# Side-chain mutations in a minibinder against bacterial thioredoxin

The target is a bacterial thioredoxin.

Target sequence: MKDVTDETFAAEVLQSEIPVVVDFWAPWCGPCRMVAPVLAELATQYEGRVKIVKVNSDENPGVVGDYGIVSIPTLNIYSGGELVKQVIGARPKAAYAQEIEALLSA

Starting minibinder: RRPALDKRAVSELFVAILRYRIRRLRRRGMSGEEALRGEARFIEKFYPYLRRRYGLTVEEIDEIVRRAAQ

Backbone model:
């Protein structure tokens, strides 16, 4: 999964032609480390239809502040440059897949 | 597109953000002052962001830090 920063967020997420799932994480967050391999599996499964990226919240206060990311892990889902869904907390793979499928069927 | 917040709203947001981060360090036994030092790198990054993006003064940002440490 690609690292996105305050400087690259607009290009990688807001200007993307396909939906983007953004994983907000930090190195000290144990549950974040458990979610990462699940999201990597989903990134492979949805390659070409959904882009999955990660933002290190320790290094990127701009994006964290702009989207109100208080707790981690948090997943934000963007489509057409708009935040369309926020999933707070670690969830099973099926829960994330359900949100992606709902996005793609819309 | 980034949501627009006023100064009061962004202040409350950053109190919540920093408080969340401090609580994890406090659970490890750190004092409020020790936890703030442990978050120094994050705090240093948000001063210029809040000043440039939202026009907060240094005093307003200091208050965010004080409130989060309580």
């Amino acid at each position: 999964m690609k690292d996105v920063t305050d400087e690259t967020f607009a290009a990688e997420v807001l200007q993307s032609e396909i939906p983007v799932v953004v994983d907000f994480w930090a190195p000290w967050c144990g549950p974040c480390r458990m979610v990462a391999p699940v999201l990597a599996e989903l990134a492979t499964q949805y390659e070409g239809r959904v882009k999955i990226v990660k933002v290190n919240s320790d290094e990127n206060p701009g994006v964290v502040g702009d989207y109100g990311i208080v707790s981690i892990p948090t997943l934000n889902i963007y489509s057409g440059g708009e935040l369309v869904k926020q999933v707070i907390g670690a969830r099973p793979k099926a829960a994330y897949a359900q949100e992606i499928e709902a996005l793609l069927s819309a | 597109r980034r949501p627009a917040l006023d100064k009061r709203a962004v202040s409350e947001l950053f109190v919540a953000i920093l408080r969340y981060r401090i609580r994890r360090l406090r659970r490890r036994g750190m004092s409020g002052e020790e936890a703030l030092r442990g978050e120094a790198r994050f705090i240093e990054k948000f001063y210029p962001y809040l000043r440039r993006r939202y026009g907060l003064t240094v005093e307003e940002i200091d208050e965010i830090v004080r409130r989060a440490a309580q």

All structures and outcomes described here are computed predictions, plausible but untested by experiment.

## Arg21→Asn

Arg21→Asn, in the binder's first helix, ranks far worse than its parent, the starting design. Arginine lies against target Trp28 and Asp58 and forms a salt bridge with the aspartate. The asparagine variant cannot be placed reliably on the target, probably because a short, neutral amide supplies neither the reach nor the charge.

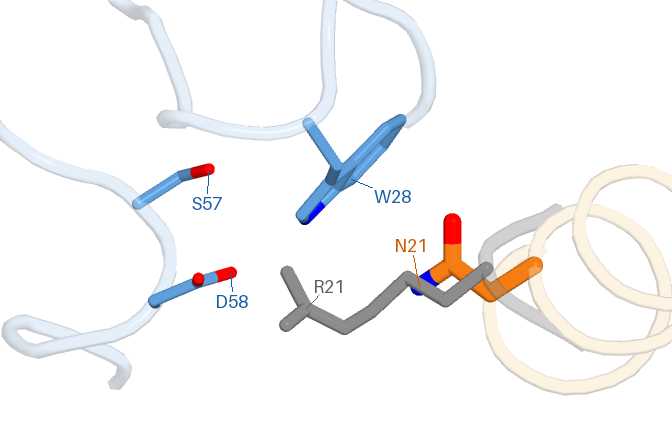
Arg21→Asn laid onto the parent's pose near target Trp28, Ser57 and Asp58, with the old side chain in gray, the new one in orange and target residues in blue. In every panel, a dashed line is a polar contact in that particular model; the text goes by what most predictions agree on, which may be fewer bonds.

## Phe42→Asn

In the second helix, Phe42→Asn scores below the parent. The phenyl ring rests against target Asp58 and Pro61, whereas the variant has no dependable binding mode. A small polar group is presumably a poor partner for the nonpolar ring of proline.

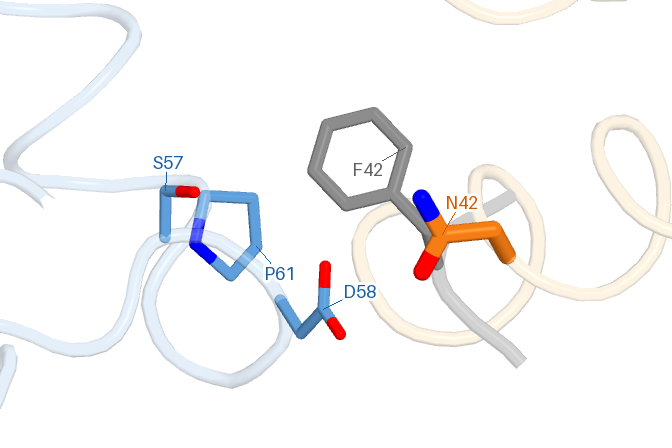
Phe42→Asn overlaid on the parent's pose, beside target Ser57, Asp58 and Pro61.

## Phe42→Met

Phe42→Met scores far below the parent. Methionine keeps the position hydrophobic, yet the binder's placement is again uncertain. Together with the asparagine result, this suggests that the surface at target Asp58 and Pro61 favors the flat, rigid shape of the ring as well as its nonpolar character.

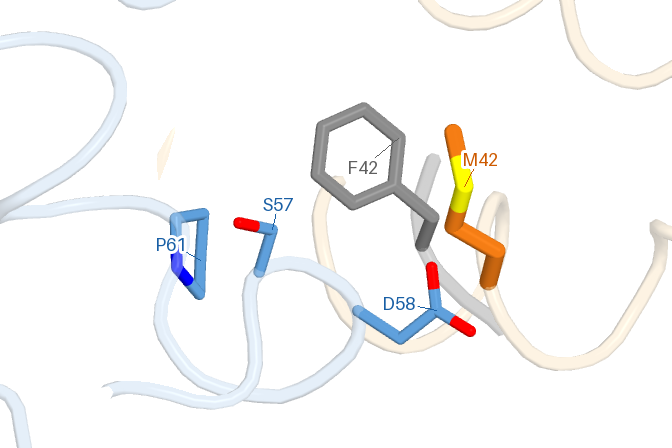
Phe42→Met with target Ser57, Asp58 and Pro61.

## Glu39→His

Glu39→His, also in the second helix, ranks far better and becomes the parent. Glutamate has no lasting contact with the target, while histidine sits against target Trp28. Elsewhere, binder Arg21 gains hydrogen bonds to the backbone and side chain of target Ser57, and binder Arg24 loses its contact with the tryptophan. An imidazole ring probably suits the neighboring indole better than a carboxylate does, and the added hydrogen bonding may also contribute.

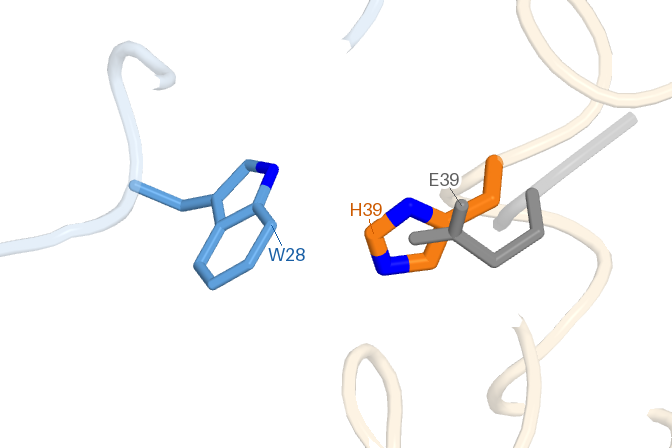
Glu39→His beside target Trp28.

## Tyr20→Met

With Tyr20→Met, in the first helix, predicted affinity is far lower than that of the new parent. Tyrosine fits against target Trp28, Val70 and Ser71 and hydrogen-bonds to the backbone of target Ile72. Methionine has neither ring nor hydroxyl, which may explain why no convincing complex emerges.

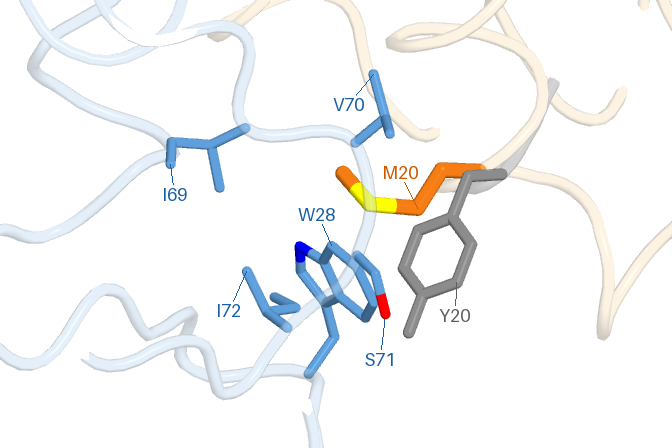
Tyr20→Met among target Trp28, Ile69, Val70, Ser71 and Ile72.

## Arg2→Glu

Arg2→Glu, in the binder's N-terminal loop, ranks far worse than the parent. Arginine lies along target Asp66 and Tyr67 and hydrogen-bonds to the target backbone at Gly65 and Asp66. The variant's position on the target is unresolved. Repulsion between the new carboxylate and target Asp66 is a plausible cause.

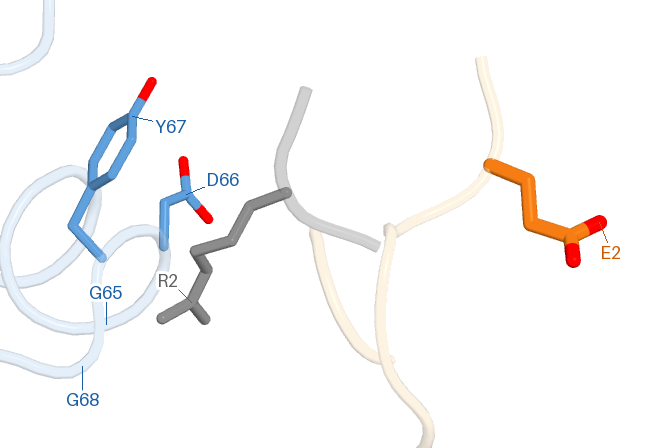
Arg2→Glu superimposed on the parent's pose, with target Gly65, Asp66, Tyr67 and Gly68.

## Arg1→His

Arg1→His scores about level with the parent and is not carried forward. In the parent, the terminal arginine only grazes target Tyr67, Gly81 and Glu82, and histidine makes no persistent contact in its place. There appears to be little to lose at this end of the chain.

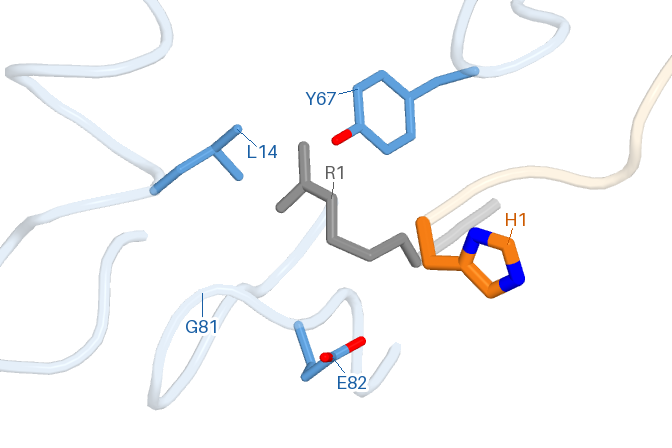
Arg1→His with target Leu14, Tyr67, Gly81 and Glu82.

## Tyr49→Thr

Tyr49→Thr, in the second helix, scores far below the parent. Tyrosine covers target Gly62 and hydrogen-bonds to the backbone and side chain of target Asp66. Threonine instead touches target Pro61, while binder Tyr54 comes against target Gly65. These new contacts apparently do not compensate for a hydroxyl held too close to the helix to reach the aspartate.

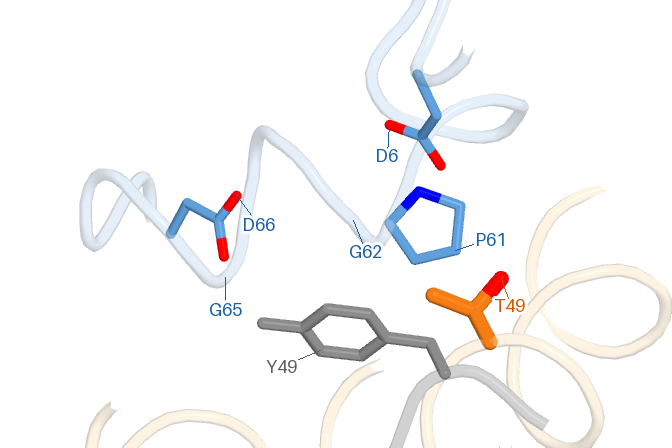
Tyr49→Thr near target Pro61, Gly62, Gly65 and Asp66.

## Tyr20→Thr

The Tyr20→Thr variant ranks far worse than the parent. Threonine still meets target Val70 and Ser71, but the contact with target Trp28 and the hydrogen bond to the backbone of target Ile72 are gone. A hydroxyl alone seems insufficient without the aromatic ring that positions it.

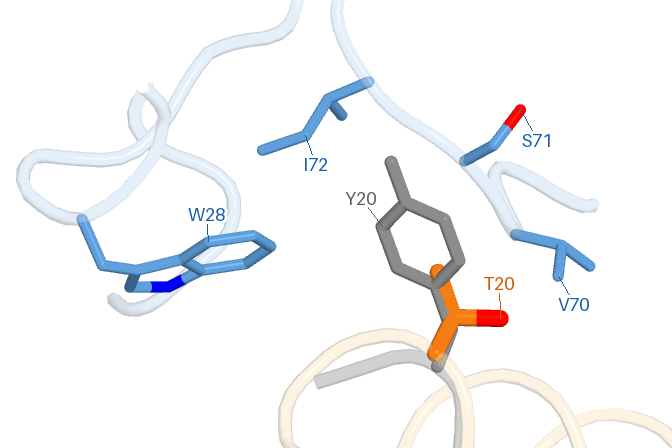
Tyr20→Thr with target Trp28, Val70, Ser71 and Ile72.

## Leu13→Phe

Leu13→Phe, in the first helix, gives a far lower predicted affinity than the parent. Leucine sits over target Gly65 and Gly68. With phenylalanine the binder shifts, and the ring meets target Trp28, Ile69, Val70 and Ile72 instead.

The rest of the helix changes partners too. Binder Phe14 leaves target Gly65, and binder Ala16 and Ile17 leave target Val70. Ile17 now touches target Asp58, binder Arg21 hydrogen-bonds to that residue's backbone, and binder Tyr20 reaches target Pro27. Glycines allow a close approach to the target's main chain, so the larger ring may not fit where leucine does.

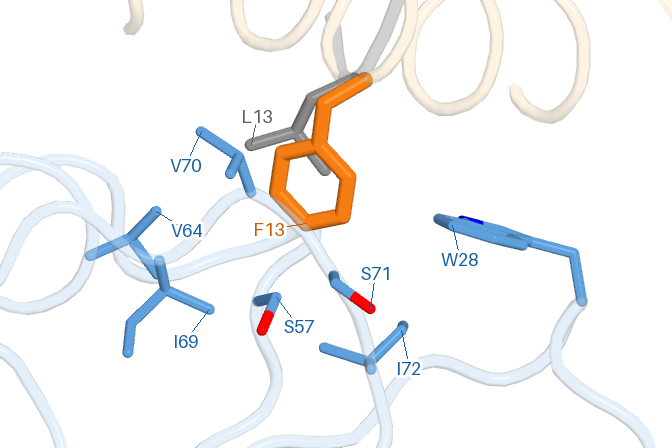
Leu13→Phe with the parent laid onto the variant's pose, near target Trp28, Ile69, Val70 and Ile72.

## Gly32→Leu

Gly32→Leu, early in the second helix, scores above the parent and is carried forward alongside His39. Neither glycine nor leucine keeps any regular contact with the target, although binder Arg24 returns to target Trp28. The benefit is therefore probably indirect: leucine favors a helical conformation more than glycine does and may steady the binder's fold.

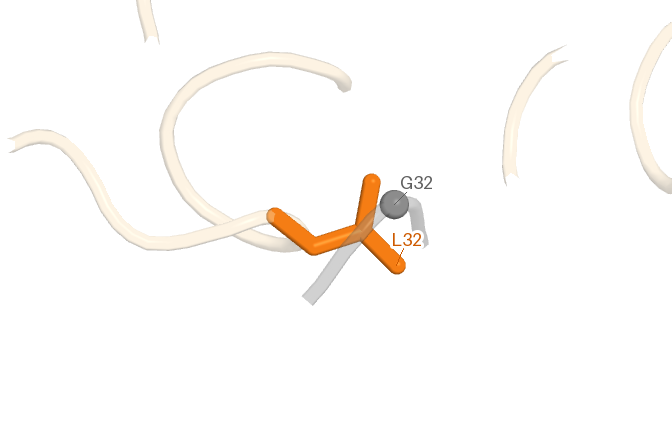
Gly32→Leu, with no target residue near enough to be drawn.

## Leu56→Phe

Leu56→Phe, in a binder loop, ranks far worse than the updated parent. Leucine does not consistently touch the target, yet the variant has no reliable placement. The contacts do not explain this result, though the bulkier ring might disturb the binder's own packing.

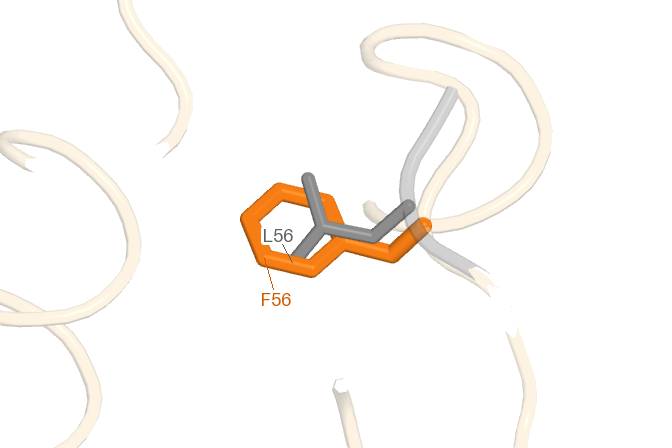
Leu56→Phe laid onto the parent's pose, with no target residue within drawing range.

## Tyr49→Met

For Tyr49→Met, predicted affinity falls far below the parent's. Here the tyrosine rests on target Pro61 and Gly62 and hydrogen-bonds to target Asp66, while methionine leaves the complex poorly defined. Threonine offers a hydroxyl without length and methionine length without a hydroxyl, so the position seems to need the combination that tyrosine provides.

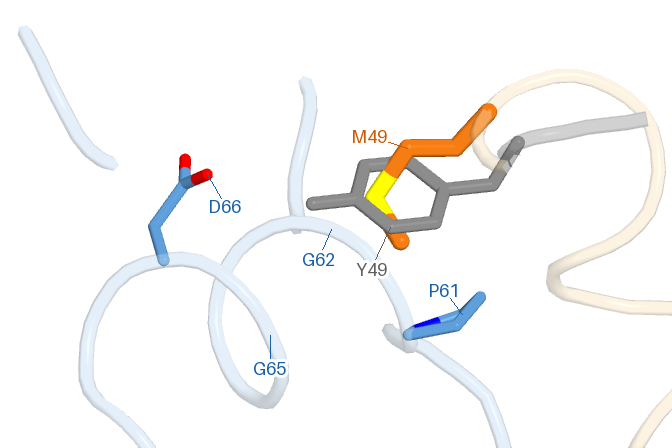
Tyr49→Met overlaid on the parent's pose, beside target Pro61, Gly62, Gly65 and Asp66.

## Tyr20→Asn

Tyr20→Asn scores far below the parent, and no trustworthy binding mode is found. Asparagine can form hydrogen bonds, but it is probably too short to replace tyrosine's bond to the backbone of target Ile72. It also offers much less surface to target Trp28, Val70 and Ser71.

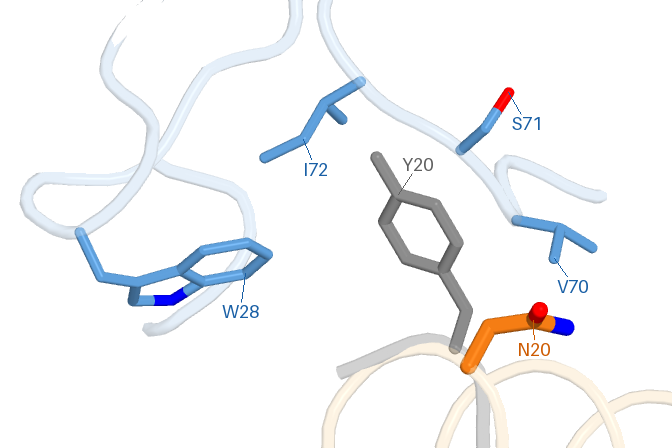
Tyr20→Asn superimposed on the parent's pose, among target Trp28, Val70, Ser71 and Ile72.

## Ile17→Ser

Ile17→Ser, in the first helix, ranks far worse than the parent. Isoleucine nestles against target Val64 and Val70, matching branched hydrocarbon with branched hydrocarbon. With serine the binder's location is uncertain, likely because a small polar side chain cannot cover this hydrophobic patch.

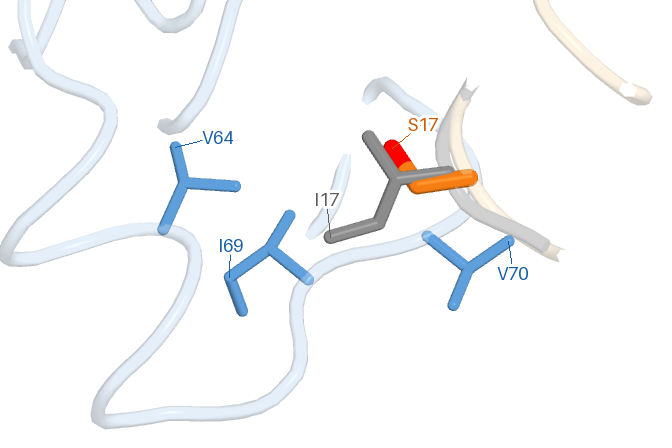
Ile17→Ser laid onto the parent's pose, with target Val64, Ile69 and Val70.

## His39→Val

Predicted affinity is far lower with His39→Val than with the parent. Histidine leans on target Trp28, whereas the valine variant yields no well-defined complex. Since histidine outranks both glutamate and valine, its advantage probably comes from the ring itself, beyond the mere removal of a negative charge.

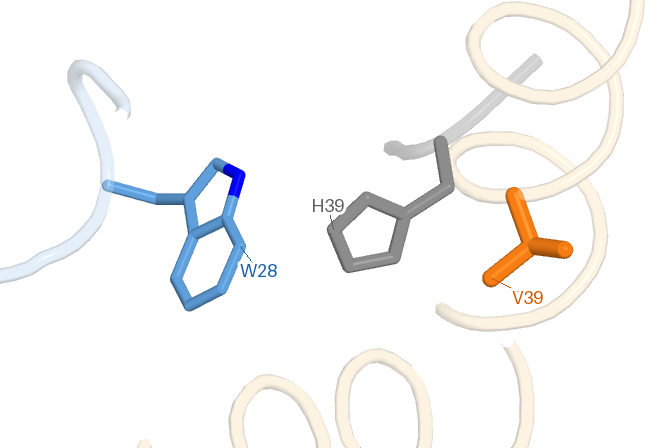
His39→Val overlaid on the parent's pose, next to target Trp28.

## Arg21→Ser

Arg21→Ser scores far below the parent. In this background arginine touches target Trp28 and Ser57, hydrogen-bonds to that serine's backbone and side chain, and pairs with the charge of target Asp58. The variant cannot be positioned with any certainty. As with asparagine, a short neutral side chain seems unable to sustain this network.

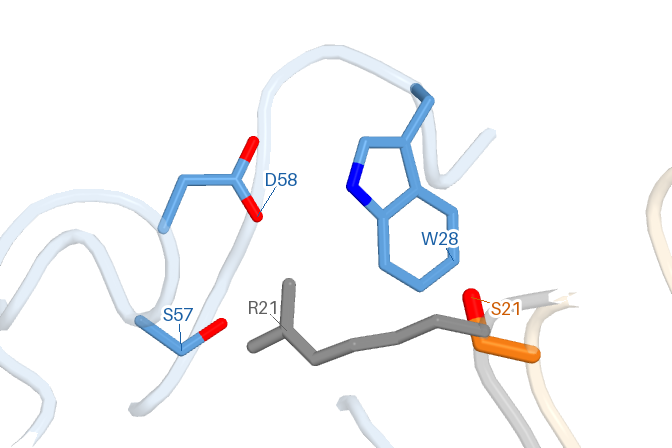
Arg21→Ser laid onto the parent's pose, near target Trp28, Ser57 and Asp58.

## Arg2→Pro

Arg2→Pro ranks better than the parent and is retained. Proline preserves the contacts with target Asp66 and Tyr67, though it gives up the hydrogen bond that arginine makes to the Tyr67 backbone in this parent. Binder Tyr49 also gains contact with target Gly65.

A positive charge is thus not required here. Proline may stiffen the loop in a useful conformation without bringing a negative charge toward target Asp66, as glutamate would.

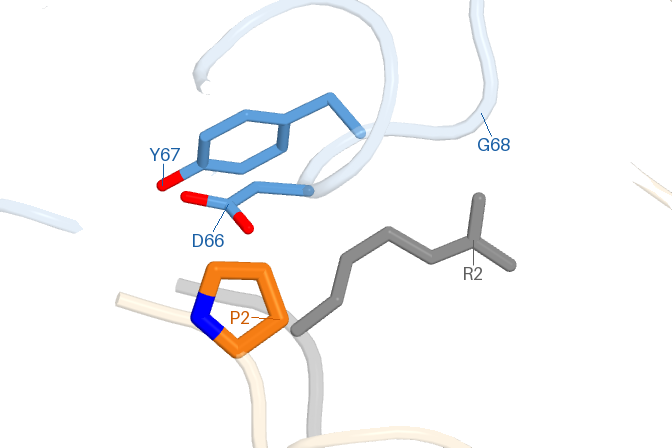
Arg2→Pro with target Asp66, Tyr67 and Gly68.

## Tyr20→His

Tyr20→His scores below the parent, which now carries Pro2. Histidine stays in touch with target Val70 and Ser71 but loses target Trp28 and the hydrogen bond to the backbone of target Ile72. Even a polar aromatic ring appears inadequate when it lacks tyrosine's length.

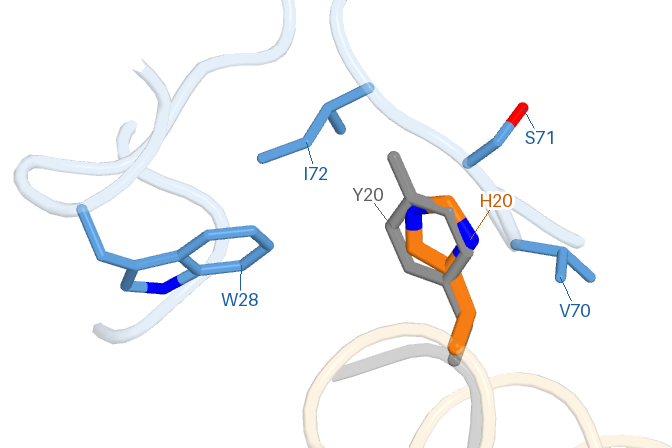
Tyr20→His among target Trp28, Val70, Ser71 and Ile72.

## The design carrying Arg2→Pro, Gly32→Leu and Glu39→His

The best design of the series combines Arg2→Pro, Gly32→Leu and Glu39→His. It ranks far better than the starting design, and its interface is predicted with confidence.

Final sequence: RPPALDKRAVSELFVAILRYRIRRLRRRGMSLEEALRGHARFIEKFYPYLRRRYGLTVEEIDEIVRRAAQ

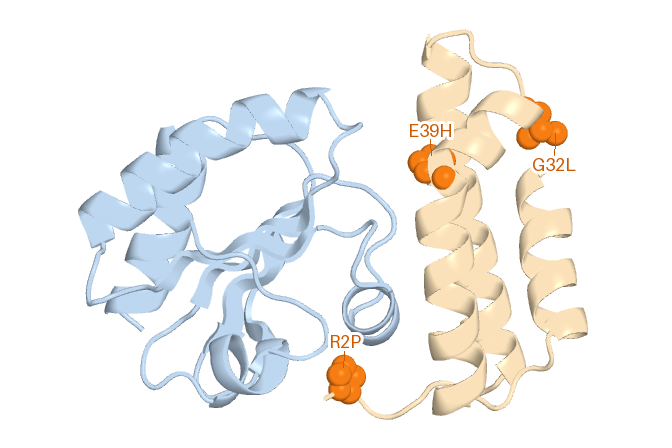
The whole final complex, with the target in pale blue, the binder in pale orange and the side chains that differ from the start as orange spheres.

## What this thioredoxin wants from a binder

On the binder's first helix, the predictions favor tyrosine at position 20, spanning target Trp28, Val70 and Ser71 and bonding to the Ile72 backbone. They favor a long, positive arginine at 21 for target Ser57 and Asp58. Aliphatic side chains complete this face, with binder Ile17 on target Val70 and binder Leu13 over target Gly65 and Gly68.

On the second helix, rings are preferred: histidine at 39 against target Trp28, phenylalanine at 42 against target Asp58 and Pro61, and tyrosine at 49 bonding to target Asp66. In the final model, binder Arg41 and Lys45 form salt bridges with target Glu59, as binder Arg1 and Arg53 do with target Asp66. Of these, only Arg1 is varied, with little effect in an earlier parent. Proline at binder position 2 and leucine at 32 are also favored, possibly because they steady the binder.

The predictions argue against shortening the side chains at binder positions 17, 20, 21 and 49, trading the interface rings for methionine or small residues, and placing an acid at position 2. They also disfavor added bulk in the form of phenylalanine at 13 or 56, even though the latter lies away from the interface.